# Shaping a nanobody against the molybdopterin synthase sulfur carrier subunit

The binder covers a patch of largely hydrophobic strands, neighbouring loops, a polar stretch of helix and the proline-containing tail of its target, the molybdopterin synthase sulfur carrier subunit from Aquificota.

Target sequence: MKVKVLYFSSLKDRIKKSQEVIDIKEKTTVGEFIKILKERYPELEKNFDNVMIAVNEEYASSDQVLKEGDTVAIIPPVSGG

Starting nanobody: QVQLQESGGGLVQPGGSLRLSCAASGSTDSIELEGWYRQVPGKERELVATIHSGGFRFFADSARGRFTISRGNAKNTVYLQMNNLKPEDTAVYYCWSRDDTPDDETTWGQGTQVTVSS

The predicted pose of the binder on its target:
């Protein structure tokens, strides 16, 4: 199944993309998807450790199951929290 | 280099509405993300809504359907329209912004109190 990933701030800068489409297995959770991104960009592994995740304009937990055509926004953490 | 000033907080009855404003000044041309945080005393802070410079918006589940986030025509002001307010929306609301820089630097406002009580 396909999902669209949106990158922001330092992730966008380091990946050199604002978005991409990634093909993943059915029933992949948000948490599992982050692991896929860490494998895709291993030099950015720590950058993915504390990100905020939104699915289809709604903030999501790591347990949420992704669906075909979902948009996943990866937002670096807001400092000072 | 960015400075943020919140306004629009206050006391409102359940079911009422408030519009919060976050006016940005200084080096605003490179702002990528802006949004609102809230903190209930004794609890962790929570993100409420975020707006991207390209127009994408993100909402917490607690805000979905009741709140909207928008940017003014001059792009120096972000608004949080809060409708159908509930006592659990009582918190200090902080606006924040982040530049399009690799260091993820975040600027914070000083906060505005929202109190929903009869």
């Amino acid at each position: 199944m396909k999902v669209k990933v949106l990158y922001f701030s330092s992730l966008k800068d380091r990946i050199k993309k604002s978005q991409e489409v990634i093909d993943i297995k059915e029933k992949t959770t948000v948490g599992e998807f982050i692991k896929i991104l860490k494998e895709r960009y291993p030099e950015l592994e720590k950058n993915f450790d504390n990100v905020m995740i939104a699915v289809n304009e709604e903030y999501a937990s790591s347990d949420q199951v992704l669906k075909e055509g979902d948009t996943v926004a990866i937002i670096p953490p807001v400092s000072g929290g | 280099q960015v400075q943020l000033q919140e306004s629009g907080g206050g006391l409102v009855q359940p079911g009422g509405s408030l519009r919060l404003s976050c006016a940005a000044s200084g080096s605003t041309d490179s702002i990528e993300l802006e949004g609102w945080y809230r903190q209930v005393p004794g609890k962790e802070r929570e993100l409420v809504a975020t707006i991207h410079s390209g127009g994408f918006r993100f909402f917490a589940d607690s805000a979905r359907g009741r709140f909207t986030i928008s940017r003014g025509n001059a792009k120096n002001t972000v608004y949080l329209q809060m409708n159908n307010l509930k006592p659990e929306d009582t918190a200090v609301y902080y606006c924040w912004s982040r530049d399009d820089t690799p260091d993820d630097e975040t600027t914070w406002g000083q906060g505005t109190q929202v109190t929903v009580s009869s």

Every structure here is modelled, and every effect on binding is computed from those models rather than measured. Numbering runs sequentially along each chain, without an antibody scheme. Each design is made from, and compared with, the incumbent, meaning the best design so far.

## F58Y/D99F

What happens when CDR2 Phe58 gains a hydroxyl and CDR3 Asp99 becomes phenylalanine? Neither has assignable contacts, because the starting nanobody cannot be placed reliably on the target.

Predicted affinity stays about level and the placement remains uncertain. The start is still the incumbent.

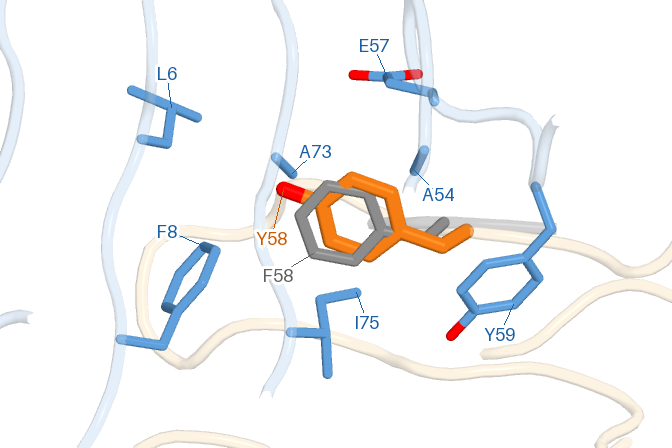
F58Y is shown with the old side chain gray, the new one orange and target residues, including Phe8, Tyr59 and Ile75, blue. Throughout, dashed lines are the polar contacts of just the one model drawn; a bond that most other predictions lack is treated as absent in the text.

## R98F

Does it matter if CDR3 Arg98, also without known partners, trades its charge for an aromatic ring?

The design is predicted to bind much as before. It has no dependable pose to interpret, and the substitution is dropped.

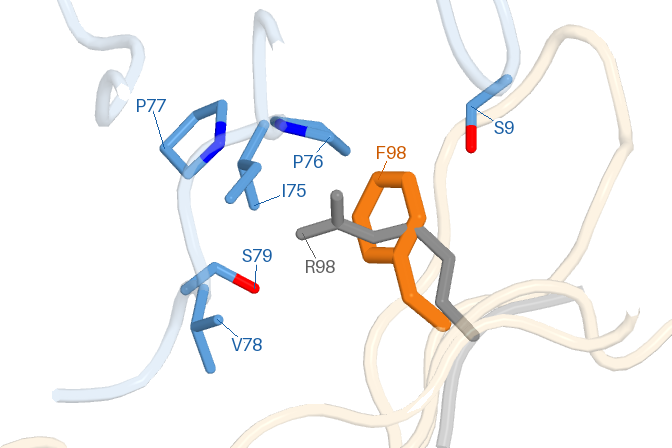
R98F appears with target residues including Ser9, Pro76 and Val78.

## P102K/T106Q

What about lysine for Pro102 and glutamine for Thr106, both in the still unplaced CDR3?

Predicted affinity hardly moves. The pose remains unresolved, and neither substitution is kept.

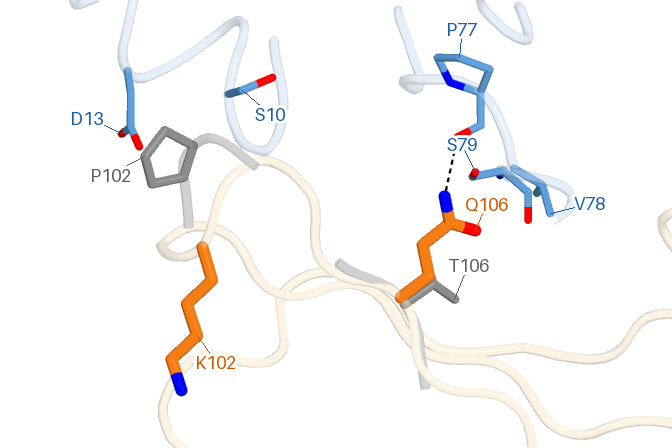
P102K/T106Q is drawn with target Ser10, Asp13 and Pro77 to Ser79.

## D104S

How does the nanobody respond when CDR3 Asp104, its contacts unknown, shrinks to a neutral serine?

There is no real change in predicted affinity, nor a trustworthy interface to inspect. The incumbent stands.

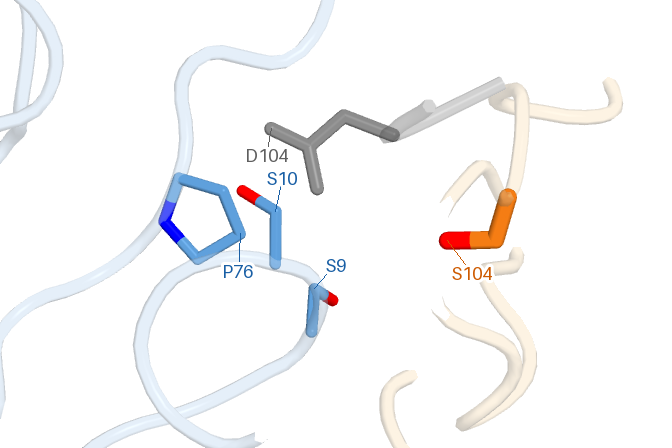
D104S is shown with target Ser9, Ser10 and Pro76.

## E32D/R98M

What follows from shortening CDR1 Glu32 to aspartate and replacing CDR3 Arg98 with methionine, when neither has established contacts?

Predicted affinity rises, and this design becomes the incumbent, now with a credible pose. Asp32 hydrogen-bonds to target Ser9, including its backbone, and forms a salt bridge with target Lys12. Met98 rests against target Ser9, Pro76 and Val78. A short acid plausibly suits the polar edge, while a flexible, uncharged chain may fit the tail where arginine or a rigid ring does not. The substitutions arrive together, so neither earns sole credit.

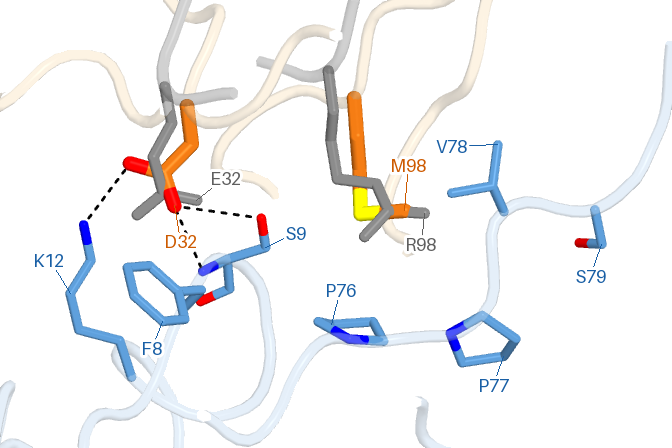
E32D/R98M appears with target residues including Ser9, Lys12, Pro76 and Val78.

## W96V

CDR3 Trp96 lies against target Val78. What does the much smaller valine do there?

This design is predicted to bind worse, so Trp96 stays. Val96 still reaches Val78, but other contacts shift. Binder Leu33 and Phe58 leave target Phe8, and binder Thr50 loses its hydrogen bond to target Tyr59, while binder Leu47, His52 and Phe56 find new partners. The large ring may help set how the whole nanobody sits.

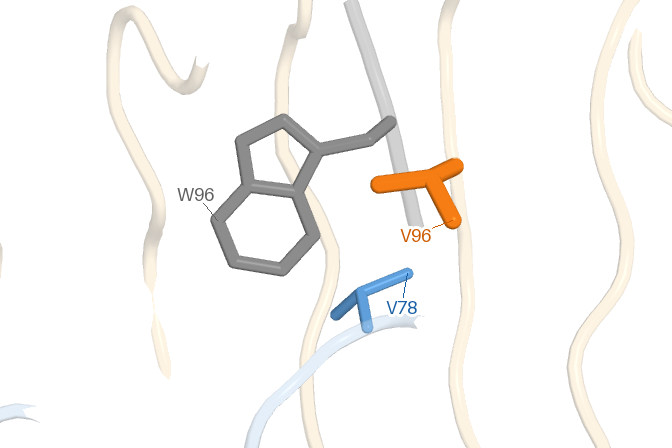
W96V is drawn with target Val78.

## M98P

How does proline fare in place of CDR3 Met98, which contacts target Ser9, Pro76 and Val78?

Predicted affinity falls, and Met98 is retained. The pose becomes uncertain again. Proline has less reach and restricts the backbone, either of which could spoil the fit against the tail.

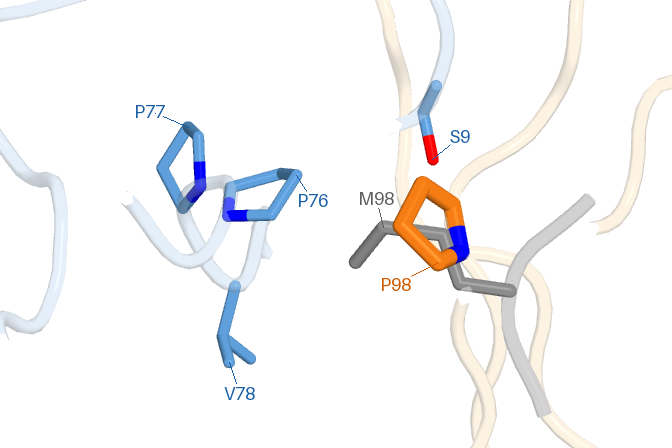
M98P is shown with target Ser9 and Pro76 to Val78.

## S53V

CDR2 Ser53 makes no consistent contact with the target. What comes of changing it to valine?

The design is predicted to bind better and takes over as incumbent. Val53 has no regular partner either, so contacts do not explain the gain. An effect on loop shape is one possibility.

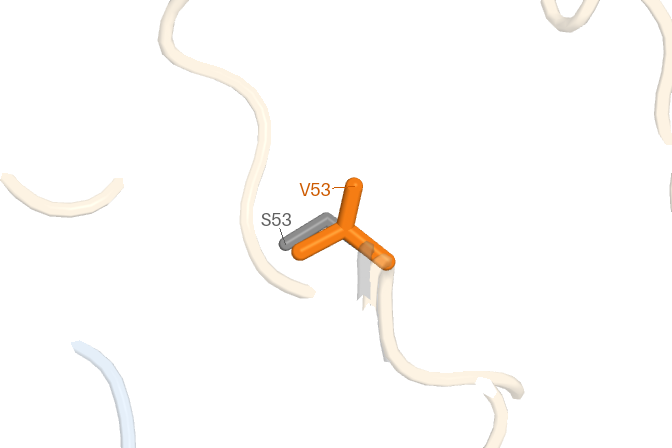
S53V is shown with no target residue near enough to draw.

## F58V/W96V

CDR2 Phe58 nestles among target Phe8, Ala54, Glu57, Tyr59, Ala73 and Ile75, while CDR3 Trp96 meets target Val78. What if both become valine?

Predicted affinity falls steeply, no reliable pose survives, and both rings are kept. W96V alone cost less in the previous incumbent, which suggests that F58V adds damage, perhaps by underfilling a largely hydrophobic patch. F58V is not tested separately, however.

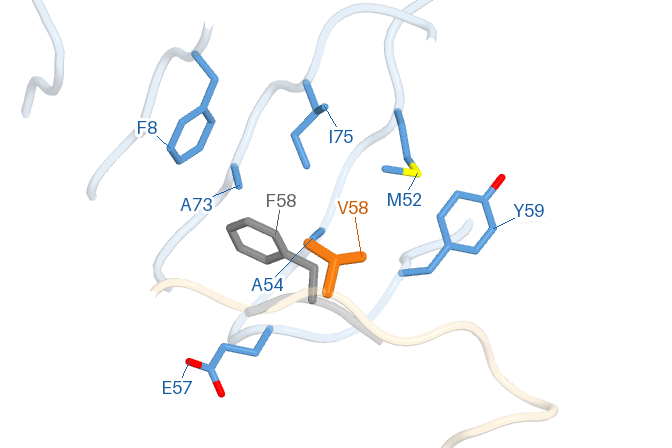
F58V appears with target residues including Phe8, Ala54, Tyr59 and Ile75.

## D99G

CDR3 Asp99 hydrogen-bonds to target Ser9 through its own backbone. What happens without its side chain?

The glycine design is predicted to bind worse and is set aside. The backbone bond persists, and binder Asp100 even gains a salt bridge to target Lys12, so contacts do not account for the loss. Glycine may leave the loop too flexible.

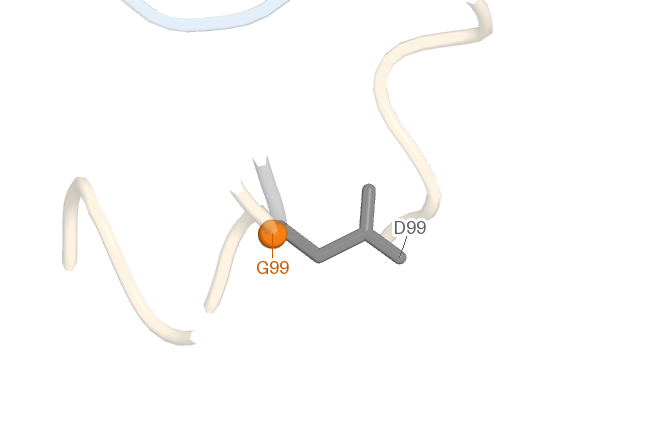
D99G is shown with no target residue within drawing range.

## F59I

CDR2 Phe59 pairs backbone to backbone with target Glu57 and Tyr59. What is the effect of isoleucine here?

Predicted affinity falls sharply, and Phe59 stays. Ile59 loses the hydrogen bonds and only grazes Glu57. Binder Leu47 and Thr50 let go of target Tyr59, and binder Phe58 leaves target Phe8, although some new packing appears elsewhere. A side chain that branches so near the backbone may disturb the strand-like pairing.

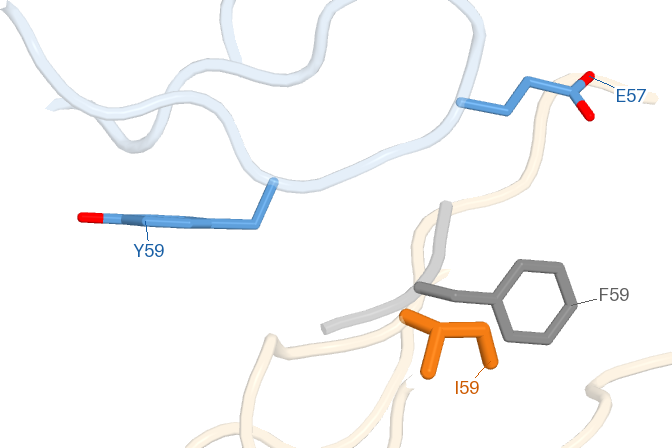
F59I is drawn with target Glu57 and Tyr59.

## D104K

CDR3 Asp104 now hydrogen-bonds to target Ser10, including its backbone, and sits against target Pro76. What does reversing its charge do?

The lysine design is predicted to bind far worse and is discarded. It cannot be placed with confidence. Lysine is longer and cannot accept hydrogen bonds as aspartate does, so it probably breaks an anchor at the start of the helix. The earlier D104S may have been neutral because that nanobody had no settled interface to lose.

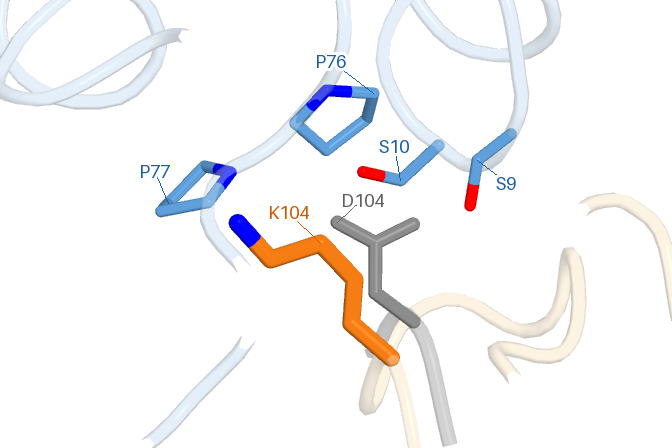
D104K appears with target Ser9, Ser10, Pro76 and Pro77.

## D100Y

CDR3 Asp100 only brushes target Ser9, Lys12 and Asp13. How does a bulky tyrosine compare?

Predicted affinity falls a long way, leaving the incumbent in place. Tyr100 leans on Ser9, and binder Asp32 and Leu47 gain packing, but binder Phe56 loses target Phe8 and binder Trp108 loses target Gly81. A small acid near Lys12 may contribute more than its light contact suggests, or the ring may displace the loop.

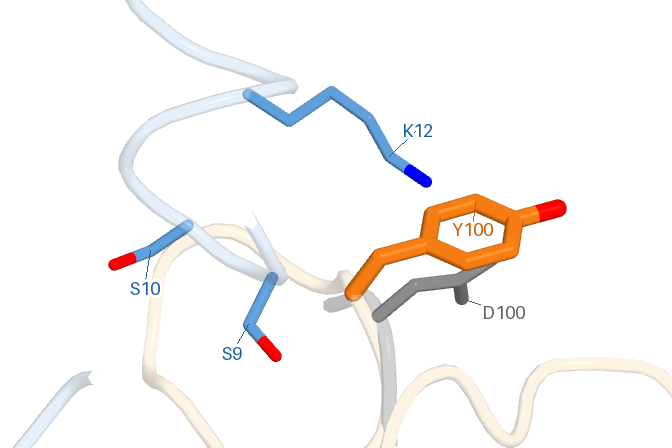
D100Y is shown with target Ser9, Ser10 and Lys12.

## F59W

What if CDR2 Phe59, with its backbone bonds to target Glu57 and Tyr59, grows into tryptophan?

The design is predicted to bind worse, though less severely than with isoleucine, and is not kept. Trp59 preserves the pairing and adds packing against target Glu57 and Glu58, while binder Leu47 gains target Met52. These contacts leave the loss unexplained, although the larger ring may be awkward beside an acidic loop.

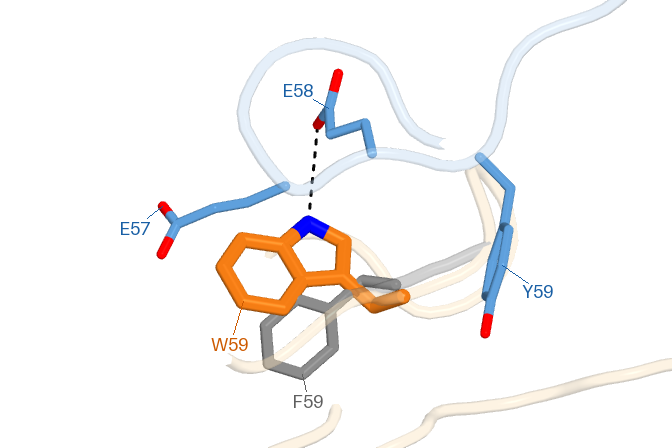
F59W is drawn with target Glu57, Glu58 and Tyr59.

## F56R

CDR2 Phe56 lies against target Leu6 and Phe8. What does a positively charged arginine do in its place?

Predicted affinity rises, making this the incumbent. Arg56 keeps the Leu6 contact, gives up Phe8 and sits near the like charge of target Lys4. That offers no clear reason for a gain. Its hydrocarbon stem may supply enough packing while its tip remains solvated.

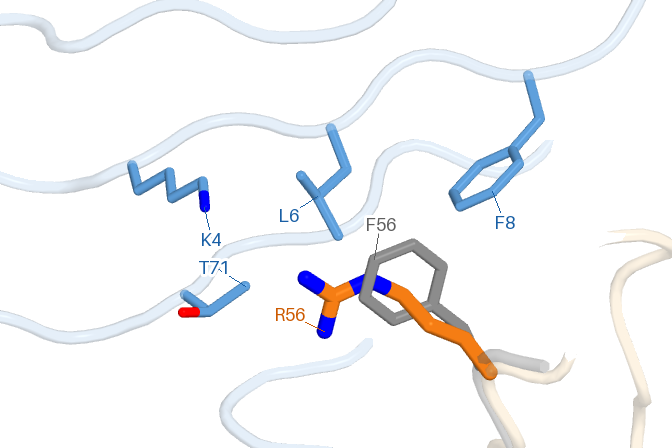
F56R appears with target Lys4, Leu6, Phe8 and Thr71.

## D99E

CDR3 Asp99 still bonds through its backbone to target Ser9. What happens when the acid is lengthened to glutamate?

This design is predicted to bind better and is carried forward. Glu99 only skims Ser9, and binder Pro102 loses contact with target Asp13, so the interface does not explain the improvement. Taken with D99G, the result hints that this position acts through loop conformation.

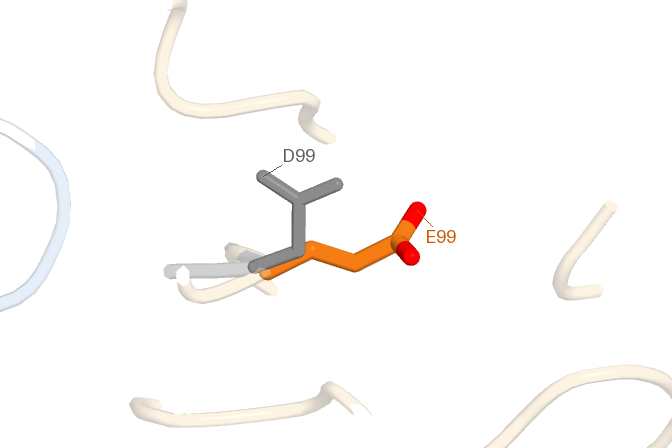
D99E is shown with no target residue close enough to include.

## The design with E32D/S53V/F56R/R98M/D99E

This incumbent is the best overall. It is predicted to bind far better than the start, with moderate confidence in its modelled interface.

Final sequence: QVQLQESGGGLVQPGGSLRLSCAASGSTDSIDLEGWYRQVPGKERELVATIHVGGRRFFADSARGRFTISRGNAKNTVYLQMNNLKPEDTAVYYCWSMEDTPDDETTWGQGTQVTVSS

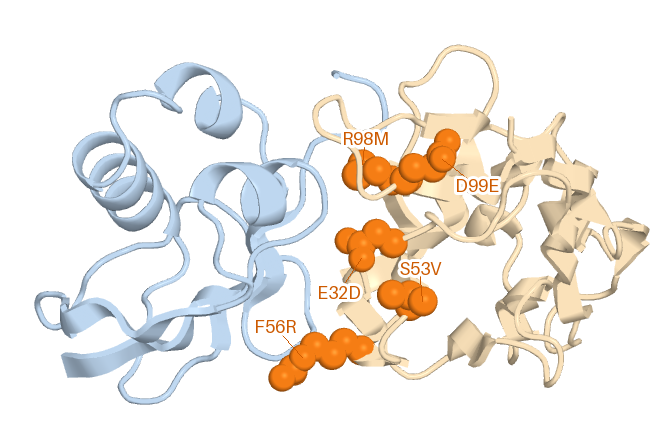
The whole final complex shows the target in pale blue, the binder in pale orange and the substituted side chains as orange spheres.

## What this target wants from a binder

The predictions favor a hydrophobic centre with acidic partners along the helix. In CDR2, Phe58 covers the patch around target Phe8 and Ile75, while Phe59 pairs its backbone with target Glu57 and Tyr59. Around Val78 in the target's tail, the models favor a large ring at binder position 96 and flexible methionine at 98, accompanied by framework Tyr37 and Trp108.

Short acids suit the polar edge: in the final model, binder Asp32 and Asp100 form salt bridges with target Lys12, and binder Asp104 hydrogen-bonds to target Ser10. Binder Val53, Arg56 and Glu99 are also favored, for reasons the contacts leave open.

The predictions argue against shrinking the binder's central aromatics, and against isoleucine or tryptophan at 59, proline at 98, glycine at 99, tyrosine at 100 and lysine at 104.